The target is Acyl-coenzyme A thioesterase 13, from Oppiidae; the sequence shown may be one domain of it.

Target sequence: MSQLLTTLMRNTLKTLVESNGFDRVLQQVNITSASKGRISAEMVVTEGSTNFSGRLHGGMTATIVDQLSSLALTAALVTDSEQREQHFAKVNSVSLDLSVQFLSGVQLGDTLLIEANALKCGKNIAFLSVDIYNKKSNQLVANGKHTKYLLNK

Starting binder, a small designed protein: GTVTFTYDLSEIKRELAKDPDEARAFLRLMYRLGLPGASDAQIEALVDELVNSDSDEDTLEIEVEQ

Every structure and every outcome below is computed, with a model judging how well each design should bind; none of it is measured.

## Round 1: V3, F5, F26 and M30

What happens if four greasy binder residues change at once: V3->M, F5->N, F26->M and M30->F? In the starting design, V3 rests on the target's K14 and E18, and F5 covers the target's N11, K14 and T15. From helix 2, F26 sits among the target's M1, L4, L5 and L8, while M30 meets its L4.

The calculation strongly disfavors the set, and the start remains the working design. The model no longer settles on a pose, so the new contacts can't be read. One likely problem is F5->N, which puts a small polar side chain where a broad aromatic one gave cover, but the four swaps can't be separated.

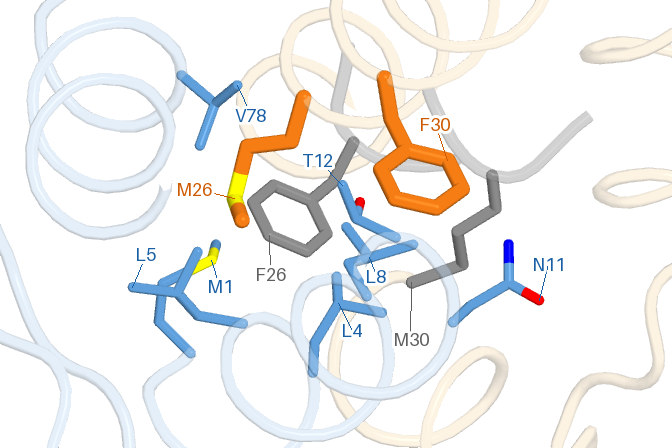
F26->M and M30->F, with old side chains gray, new ones orange, and the target's M1, L4, L5, L8, N11, T12 and V78 in blue. Each close-up shows one of several predicted models, with close polar atoms joined by dashes; the text follows the consensus of the predictions, so the two can differ.

## Round 2: F5 and E15

Suppose F5->N is paired with E15->F instead. F5 covers the target's N11, K14 and T15. E15, on helix 1, uses its side chain to hydrogen-bond to the backbone of the target's M1, and it also touches M1 and L4. Does the pair help?

Predicted binding is far weaker, and the working design stays as it was. Again there is no pose to trust. Asparagine offers much less greasy surface than phenylalanine, which may be part of the reason, though E15 changes too.

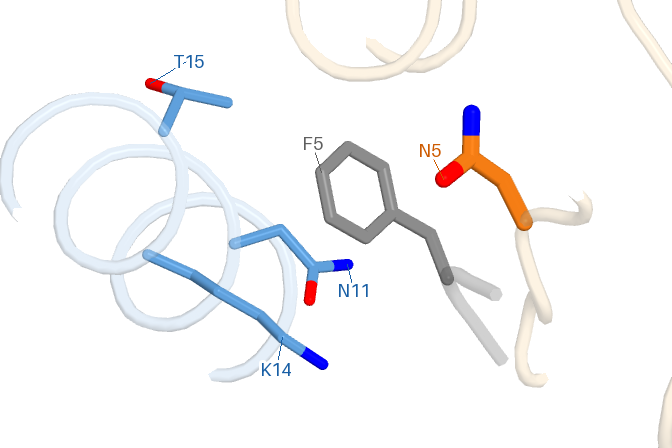
F5->N laid onto the earlier design's pose, near the target's N11, K14 and T15.

## Round 3: L29 and M30

Can helix 2 carry more aromatic bulk? The swaps are L29->F and M30->F. L29 packs against the target's L8, V78, R84 and F88, and its neighbor M30 against L4.

By the model, this version is much less likely to bind, so neither swap is kept. The placement is too uncertain to show new contacts. Two larger, stiffer rings side by side may simply not fit the space, but neither is tested alone.

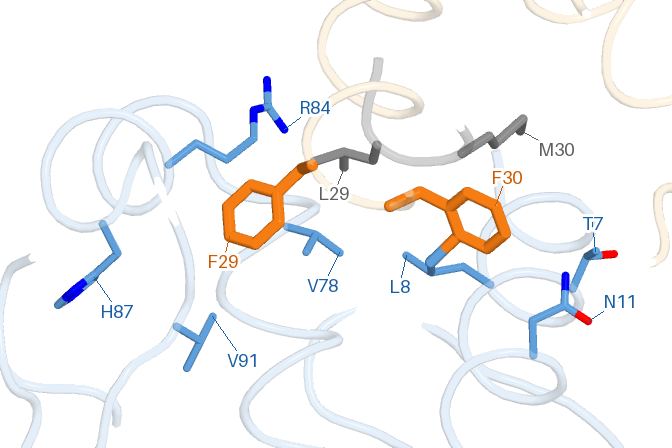
L29->F and M30->F, near the target's T7, L8, N11, V78, R84, H87 and V91.

## Round 4: E11, F26, L29 and L33

Here the swaps are E11->D, F26->M, L29->Q and L33->F. E11 touches the target's Q3 and L4, and its side chain hydrogen-bonds to the backbone of L4. F26 meets the target's M1, L4, L5 and L8; L29 meets L8, V78, R84 and F88; L33 meets N11, T15 and F88. Is the interface better for it?

It is strongly disfavored by the calculation, and the working design doesn't change. No dependable pose comes out. L29->Q places a polar group against largely greasy neighbors, a plausible cost, but one among four changes.

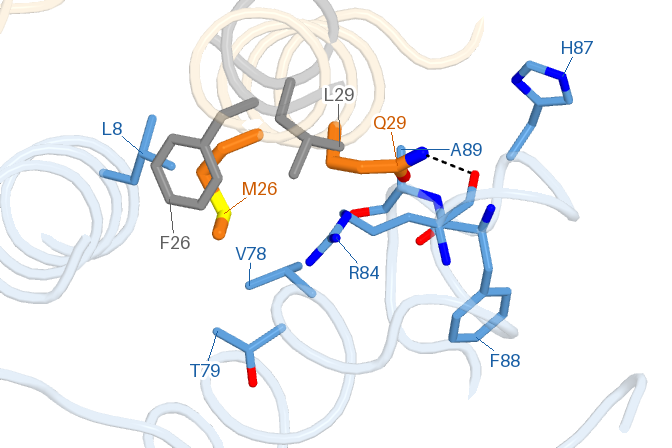
F26->M and L29->Q, near the target's L8, V78, T79, R84, H87, F88 and A89.

## Round 5: A25 and L29

What if helix 2 gains bulk at one position and loses it at another? The swaps are A25->L and L29->V. A25 touches the target's R84, and L29 reaches its L8, V78, R84 and F88.

The model favors this pair, and both swaps join the working design. L25 keeps to R84, while V29 holds only V78. Elsewhere, the binder's Y7 and L33 now reach the target's L8, L33 lets go of N11, M30 lets go of L4, and the backbone of the binder's T6 hydrogen-bonds to N11. Perhaps the smaller valine lets its neighbors settle closer to L8, though the two swaps aren't separated.

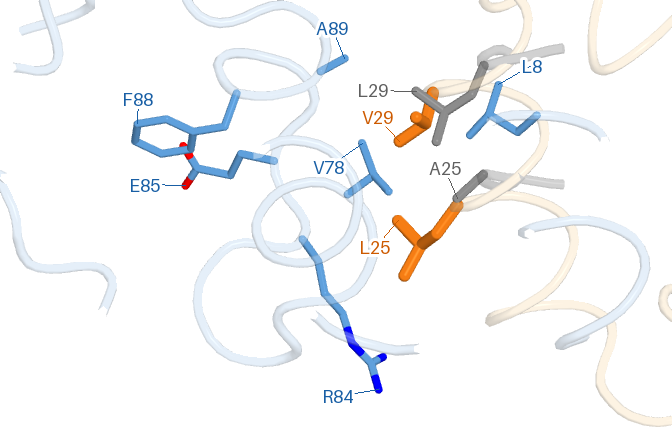
L29->V and A25->L, near the target's L8, V78, R84, E85, F88 and A89.

## Round 6: V3 and F26

Is flexible methionine a good stand-in at both V3->M and F26->M? V3 now touches the target's K14, T15 and E18. F26 packs among its M1, L4, L5 and L8.

Predicted binding is far weaker, and both swaps are dropped. M3 keeps only T15, and M26 loses L8. The whole pose shifts: Y7 leaves T7 and L8, while the binder's T4, T6 and E11 find new hydrogen bonds to the target's E18, K14 and T7. Methionine lacks the flat ring of phenylalanine, which may loosen the grip at position 26, but V3 changes as well.

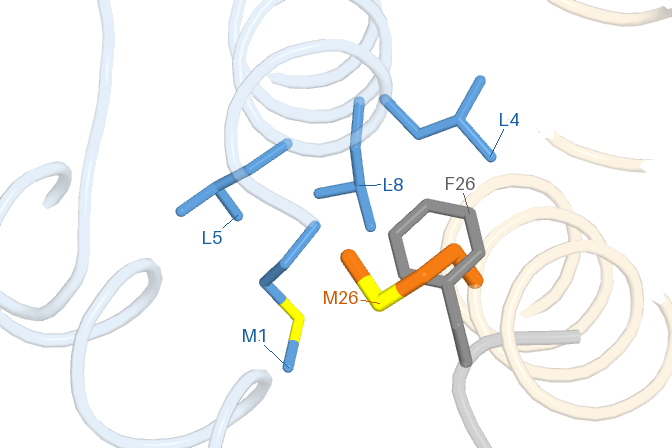
F26->M, near the target's M1, L4, L5 and L8.

## Round 7: F26 and Q66

Would a branched, greasy side chain do at position 26? F26->I comes together with Q66->R. F26 lies against the target's M1, L4, L5 and L8, and the side chain of Q66 hydrogen-bonds to the backbone of the target's T15.

This time the result is worse, though less severely than in the earlier failures, and the working design stands. I26 loses L5, and R66 finds no steady partner on the target. The pose shifts too, with V3 leaving K14 and Y7 leaving T7. Isoleucine is smaller than phenylalanine and may fill the site less well; the lost hydrogen bond at position 66 could matter just as much.

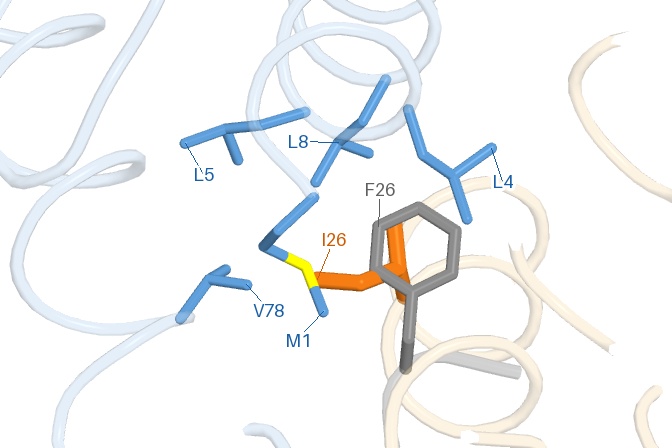
F26->I, near the target's M1, L4, L5, L8 and V78.

## Round 8: V3, Q42, L50 and D58

Can changes away from the interface matter? V3->M is joined by Q42->E, L50->V and D58->P. V3 touches the target's K14, T15 and E18. The other three residues have no steady contact with the target.

The calculation favors the set, and all four swaps are carried forward. M3 holds K14 and E18 but not T15, and the three distant positions remain out of contact. F5 regains K14, E11 regains its hydrogen bond to the backbone of L4, and E22 meets M1. Against that, backbone hydrogen bonds from the binder's T4 and T6 are lost, and F26 leaves L4. The contacts don't clearly explain the gain, and no single swap can claim it.

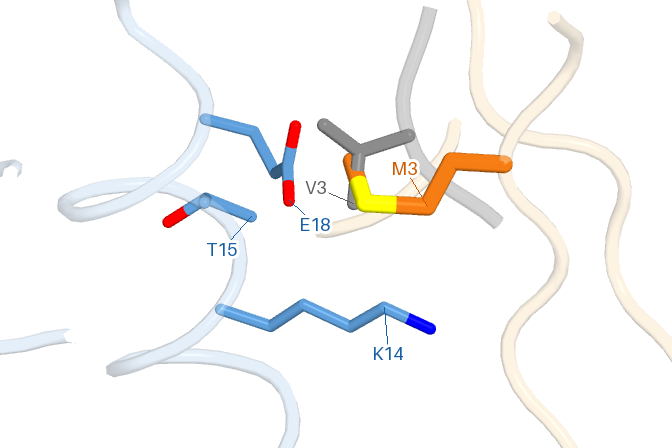
V3->M, near the target's K14, T15 and E18.

## Round 9: F26 and R32

What does a larger aromatic do at position 26? The swaps are F26->W and R32->L. F26 now packs on the target's M1, L5, L8, V78 and T79, whereas R32 only grazes its Q86.

By the model, the pair is much less likely to bind, and the working design is unchanged. It yields no settled pose. Tryptophan may be too large for a site that phenylalanine fills, but R32->L also removes a positive charge, so the cause stays open.

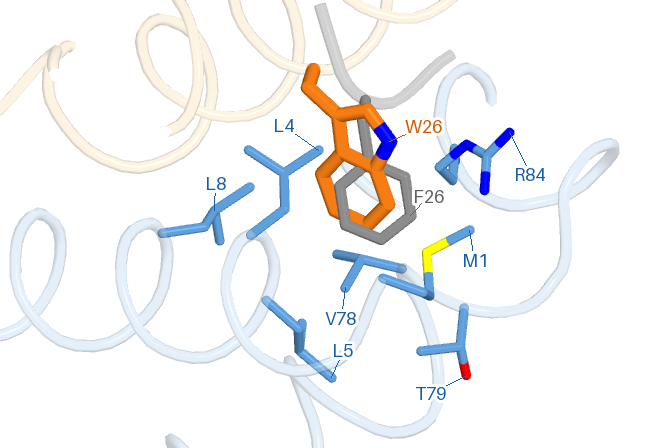
F26->W, near the target's M1, L4, L5, L8, V78, T79 and R84.

## Round 10: E15 and R32

Does the charge at position 15 matter? E15->K is tried with R32->Q. E15's side chain hydrogen-bonds to the backbone of the target's M1 and touches M1 and L4; R32 lightly brushes Q86.

The calculation strongly disfavors the pair, and neither swap is kept. The model can't place the binder reliably. Lysine reverses the charge beside M1, which may undo what glutamate does there, though R32 changes too.

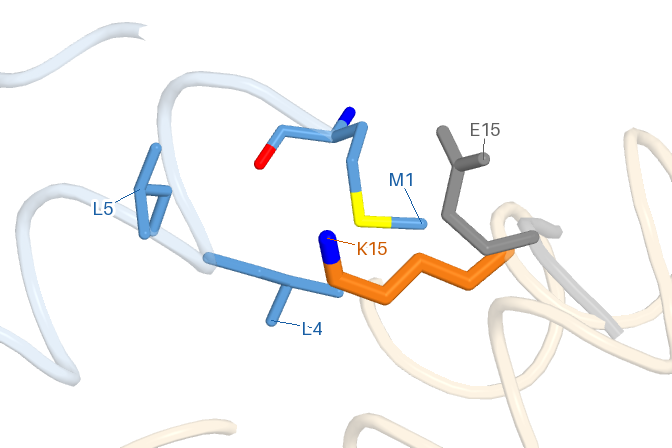
E15->K laid onto the earlier design's pose, near the target's M1, L4 and L5.

## Round 11: E15 and E22

Could two acids give way to greasy side chains? The swaps are E15->F and E22->L. E15 has its hydrogen bond to the backbone of M1 and its contacts with M1 and L4. E22, on helix 2, packs on M1.

Predicted binding is about the same, and with no gain the working design stays. F15 keeps both M1 and L4, L22 turns to the target's T79, and F5 loses K14. Greasy contact at position 15 may make up for the missing hydrogen bond. The result also casts more suspicion on F5->N as the trouble in round 2, where E15->F was its partner.

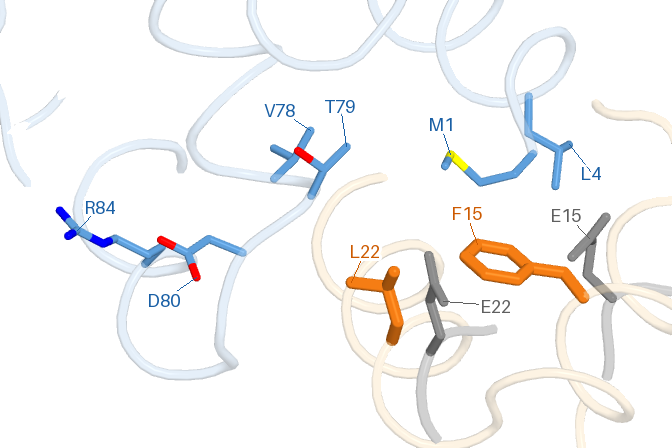
E15->F and E22->L, near the target's M1, L4, V78, T79, D80 and R84.

## Round 12: D8, E11, E15 and R28

Now consider D8->E, E11->G, E15->K and R28->K. D8 comes only faintly near the target's L4, and R28 has no steady contact. E11 packs on Q3 and L4 and hydrogen-bonds to the backbone of L4, and E15 does the same kind of work at M1. Can helix 1 spare these side chains?

Predicted binding is far weaker, so none of the four is adopted. There is no firm pose to inspect. Glycine has no side chain with which to replace E11's contacts, a likely cost, but the blame is shared among four swaps.

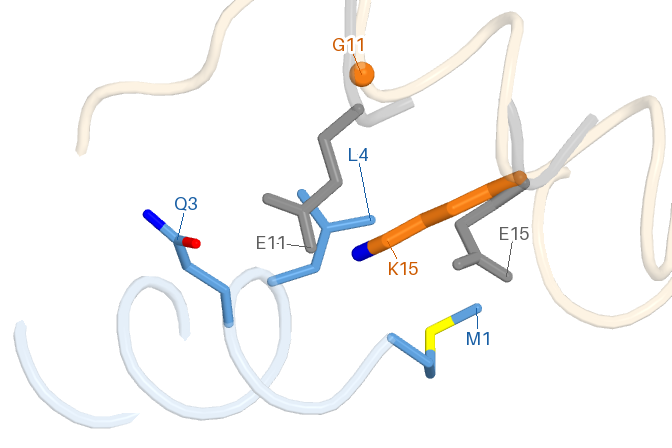
E11->G and E15->K laid onto the earlier design's pose, near the target's M1, Q3 and L4.

## Round 13: M3, T4, Y7 and L25

How would more polar character at the binder's edge fare? The swaps are M3->K, T4->Q, Y7->L and L25->Q. M3 packs on the target's K14 and E18, and T4 skims K14. Y7 packs on T7 and L8 and hydrogen-bonds to N11, while L25 is just within reach of V78.

The model strongly disfavors the combination, and the working design holds. No pose is reliable enough to read. M3->K sets a positive charge near the target's own K14, a possible source of repulsion, yet the loss of Y7's hydrogen bond is an equally fair suspect.

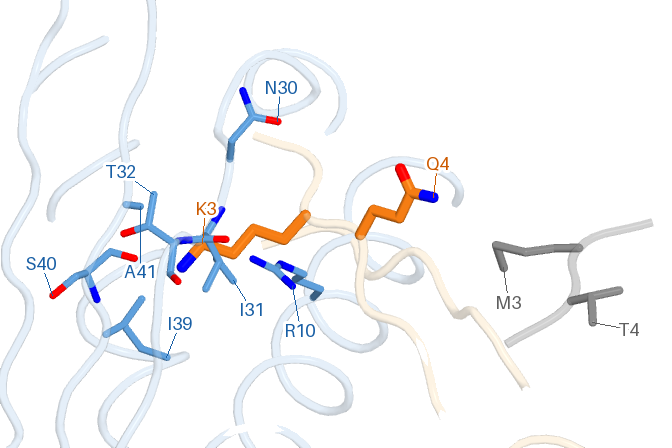
M3->K and T4->Q laid onto the earlier design's pose, with the target's R10, N30, I31, T32, I39, S40 and A41.

## Round 14: F26 and L33

If position 26 grows, can position 33 shrink? F26->W is paired with L33->G. F26 packs on the target's M1, L5, L8, V78 and T79, and L33 on its N11, T12, T15 and A89.

The pair is much less likely to bind, by the model, and is set aside. W26 does find partners: it hydrogen-bonds to the target's S2 and packs on S2, L4, L5, L8, V78 and R84. G33, however, has only faint contact with F88 and A89, and M3 and F5 both leave K14. With no side chain, glycine probably leaves a gap that the extra reach of W26 doesn't repay.

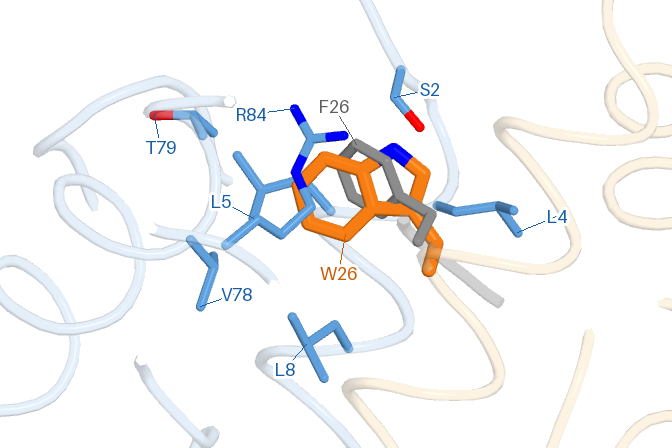
F26->W, near the target's S2, L4, L5, L8, V78, T79 and R84.

## Round 15: M3, I12, V29 and L33

What about M3->W, I12->M, V29->R and L33->H? M3 packs on the target's K14 and E18, I12 on L4, V29 on L8 and V78, and L33 on N11, T12, T15 and A89.

Predicted binding drops sharply, and all four swaps are left behind. The model offers no trustworthy pose. V29->R brings a long, charged side chain to the greasy L8 and V78, which is a likely mismatch, though not one this round isolates.

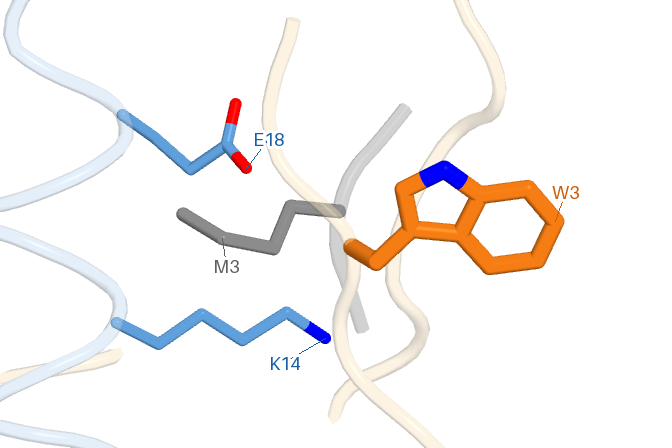
M3->W laid onto the earlier design's pose, near the target's K14 and E18.

## Round 16: F5, Y7, R32 and L33

Do other ring and polar side chains suit this face? The swaps are F5->H, Y7->Q, R32->W and L33->F. F5 covers the target's N11, K14 and T15. Y7 packs on T7 and L8 and hydrogen-bonds to N11, R32 brushes Q86, and L33 packs on N11, T12, T15 and A89.

The calculation strongly disfavors them together, and the working design is kept. Once more, the pose is unresolved. F5->H and Y7->Q both trade greasy surface for polarity, which may weaken the packing, but the round can't rank its four changes.

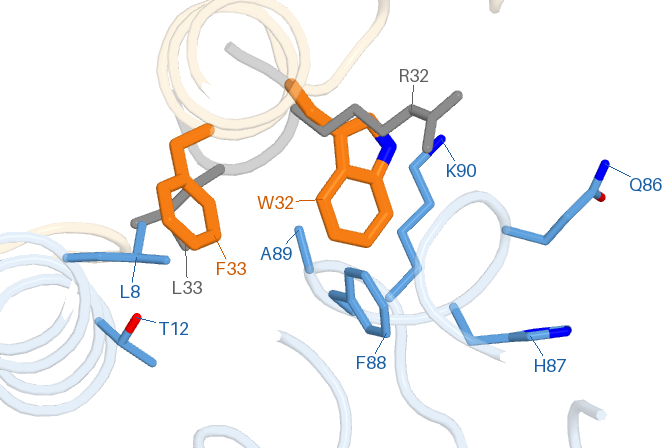
L33->F and R32->W laid onto the earlier design's pose, near the target's L8, T12, Q86, H87, F88, A89 and K90.

## Round 17: E22 and R32

Can an aromatic at position 22 reach further across the target? E22->Y comes with R32->S. E22 packs on M1, and R32 barely meets Q86.

By the model, binding is far weaker, and neither swap enters the working design. Y22 does touch M1, V78 and T79, and F26 picks up L4. But F5 loses K14 and T15, E11 loses Q3, and S32 only skims A89 and K90. The larger tyrosine may gain its contacts at the expense of those elsewhere, although the R32 swap could contribute.

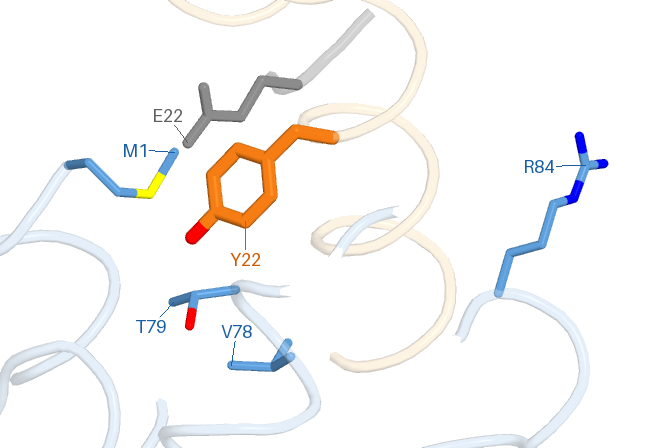
E22->Y, near the target's M1, V78, T79 and R84.

## Round 18: R28 and R32

Do two arginines with little contact matter? The swaps are R28->E and R32->T. R28 has no steady contact with the target, and R32 lightly touches Q86.

The model strongly disfavors the pair, and the working design remains. The pose is not dependable, and the earlier contacts are too slight to explain so large a drop. The swaps do remove two positive charges and add a negative one, which may matter, but that is only a guess.

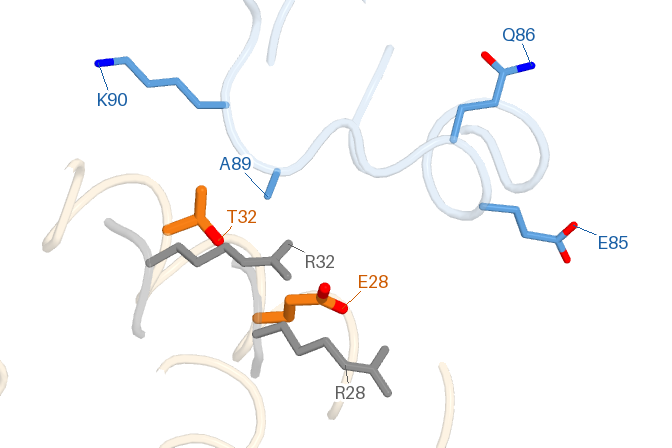
R32->T and R28->E, near the target's E85, Q86, A89 and K90.

## What this target wants

The best design overall is the one from round 8, carrying A25->L, L29->V, V3->M, Q42->E, L50->V and D58->P. Its predicted binding is far stronger than the start's.

Final binder: GTMTFTYDLSEIKRELAKDPDEARLFLRVMYRLGLPGASDAEIEALVDEVVNSDSDEPTLEIEVEQ

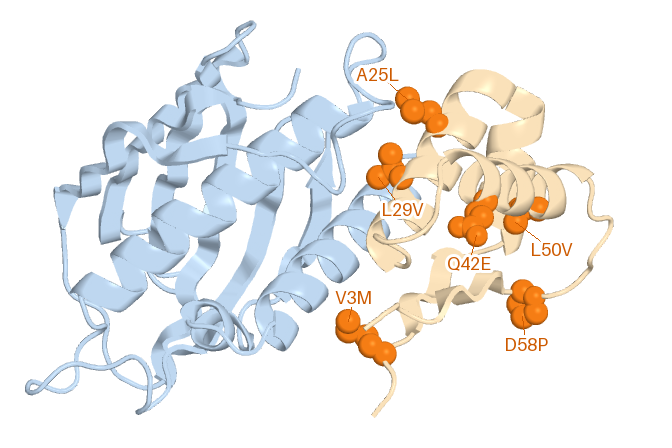
The whole final complex, with the target pale blue, the binder pale orange, and the side chains that differ from the start as orange spheres.

The predictions favor a greasy face on helix 2, set against the target's M1, L4, L5, L8 and V78. F26 is its center: methionine, isoleucine and tryptophan all appear only in disfavored sets, though never alone. Position 29 seems to want a small greasy side chain, since valine is in a favored pair while phenylalanine, glutamine and arginine are in disfavored ones. L33 is best left as leucine; phenylalanine, glycine and histidine all come with losses.

On strand 1, the predictions favor keeping F5 over N11, K14 and T15, and Y7 beside T7, L8 and N11. Polar replacements at either position fare badly in company, as does Y7->L. At position 3, methionine belongs to the best design, but it also appears in two failed sets, so its own value is unsettled.

On helix 1, E11 is worth keeping for its contacts with Q3 and L4. Position 15 is more forgiving: phenylalanine is tolerated alongside E22->L, whereas lysine appears only in failures. R32 is a caution, because every set that replaces it is strongly disfavored despite its faint contact. The safest course, by these predictions, is to keep the greasy core and R32, avoid a positive charge at position 15, and test swaps singly wherever the cause is still shared.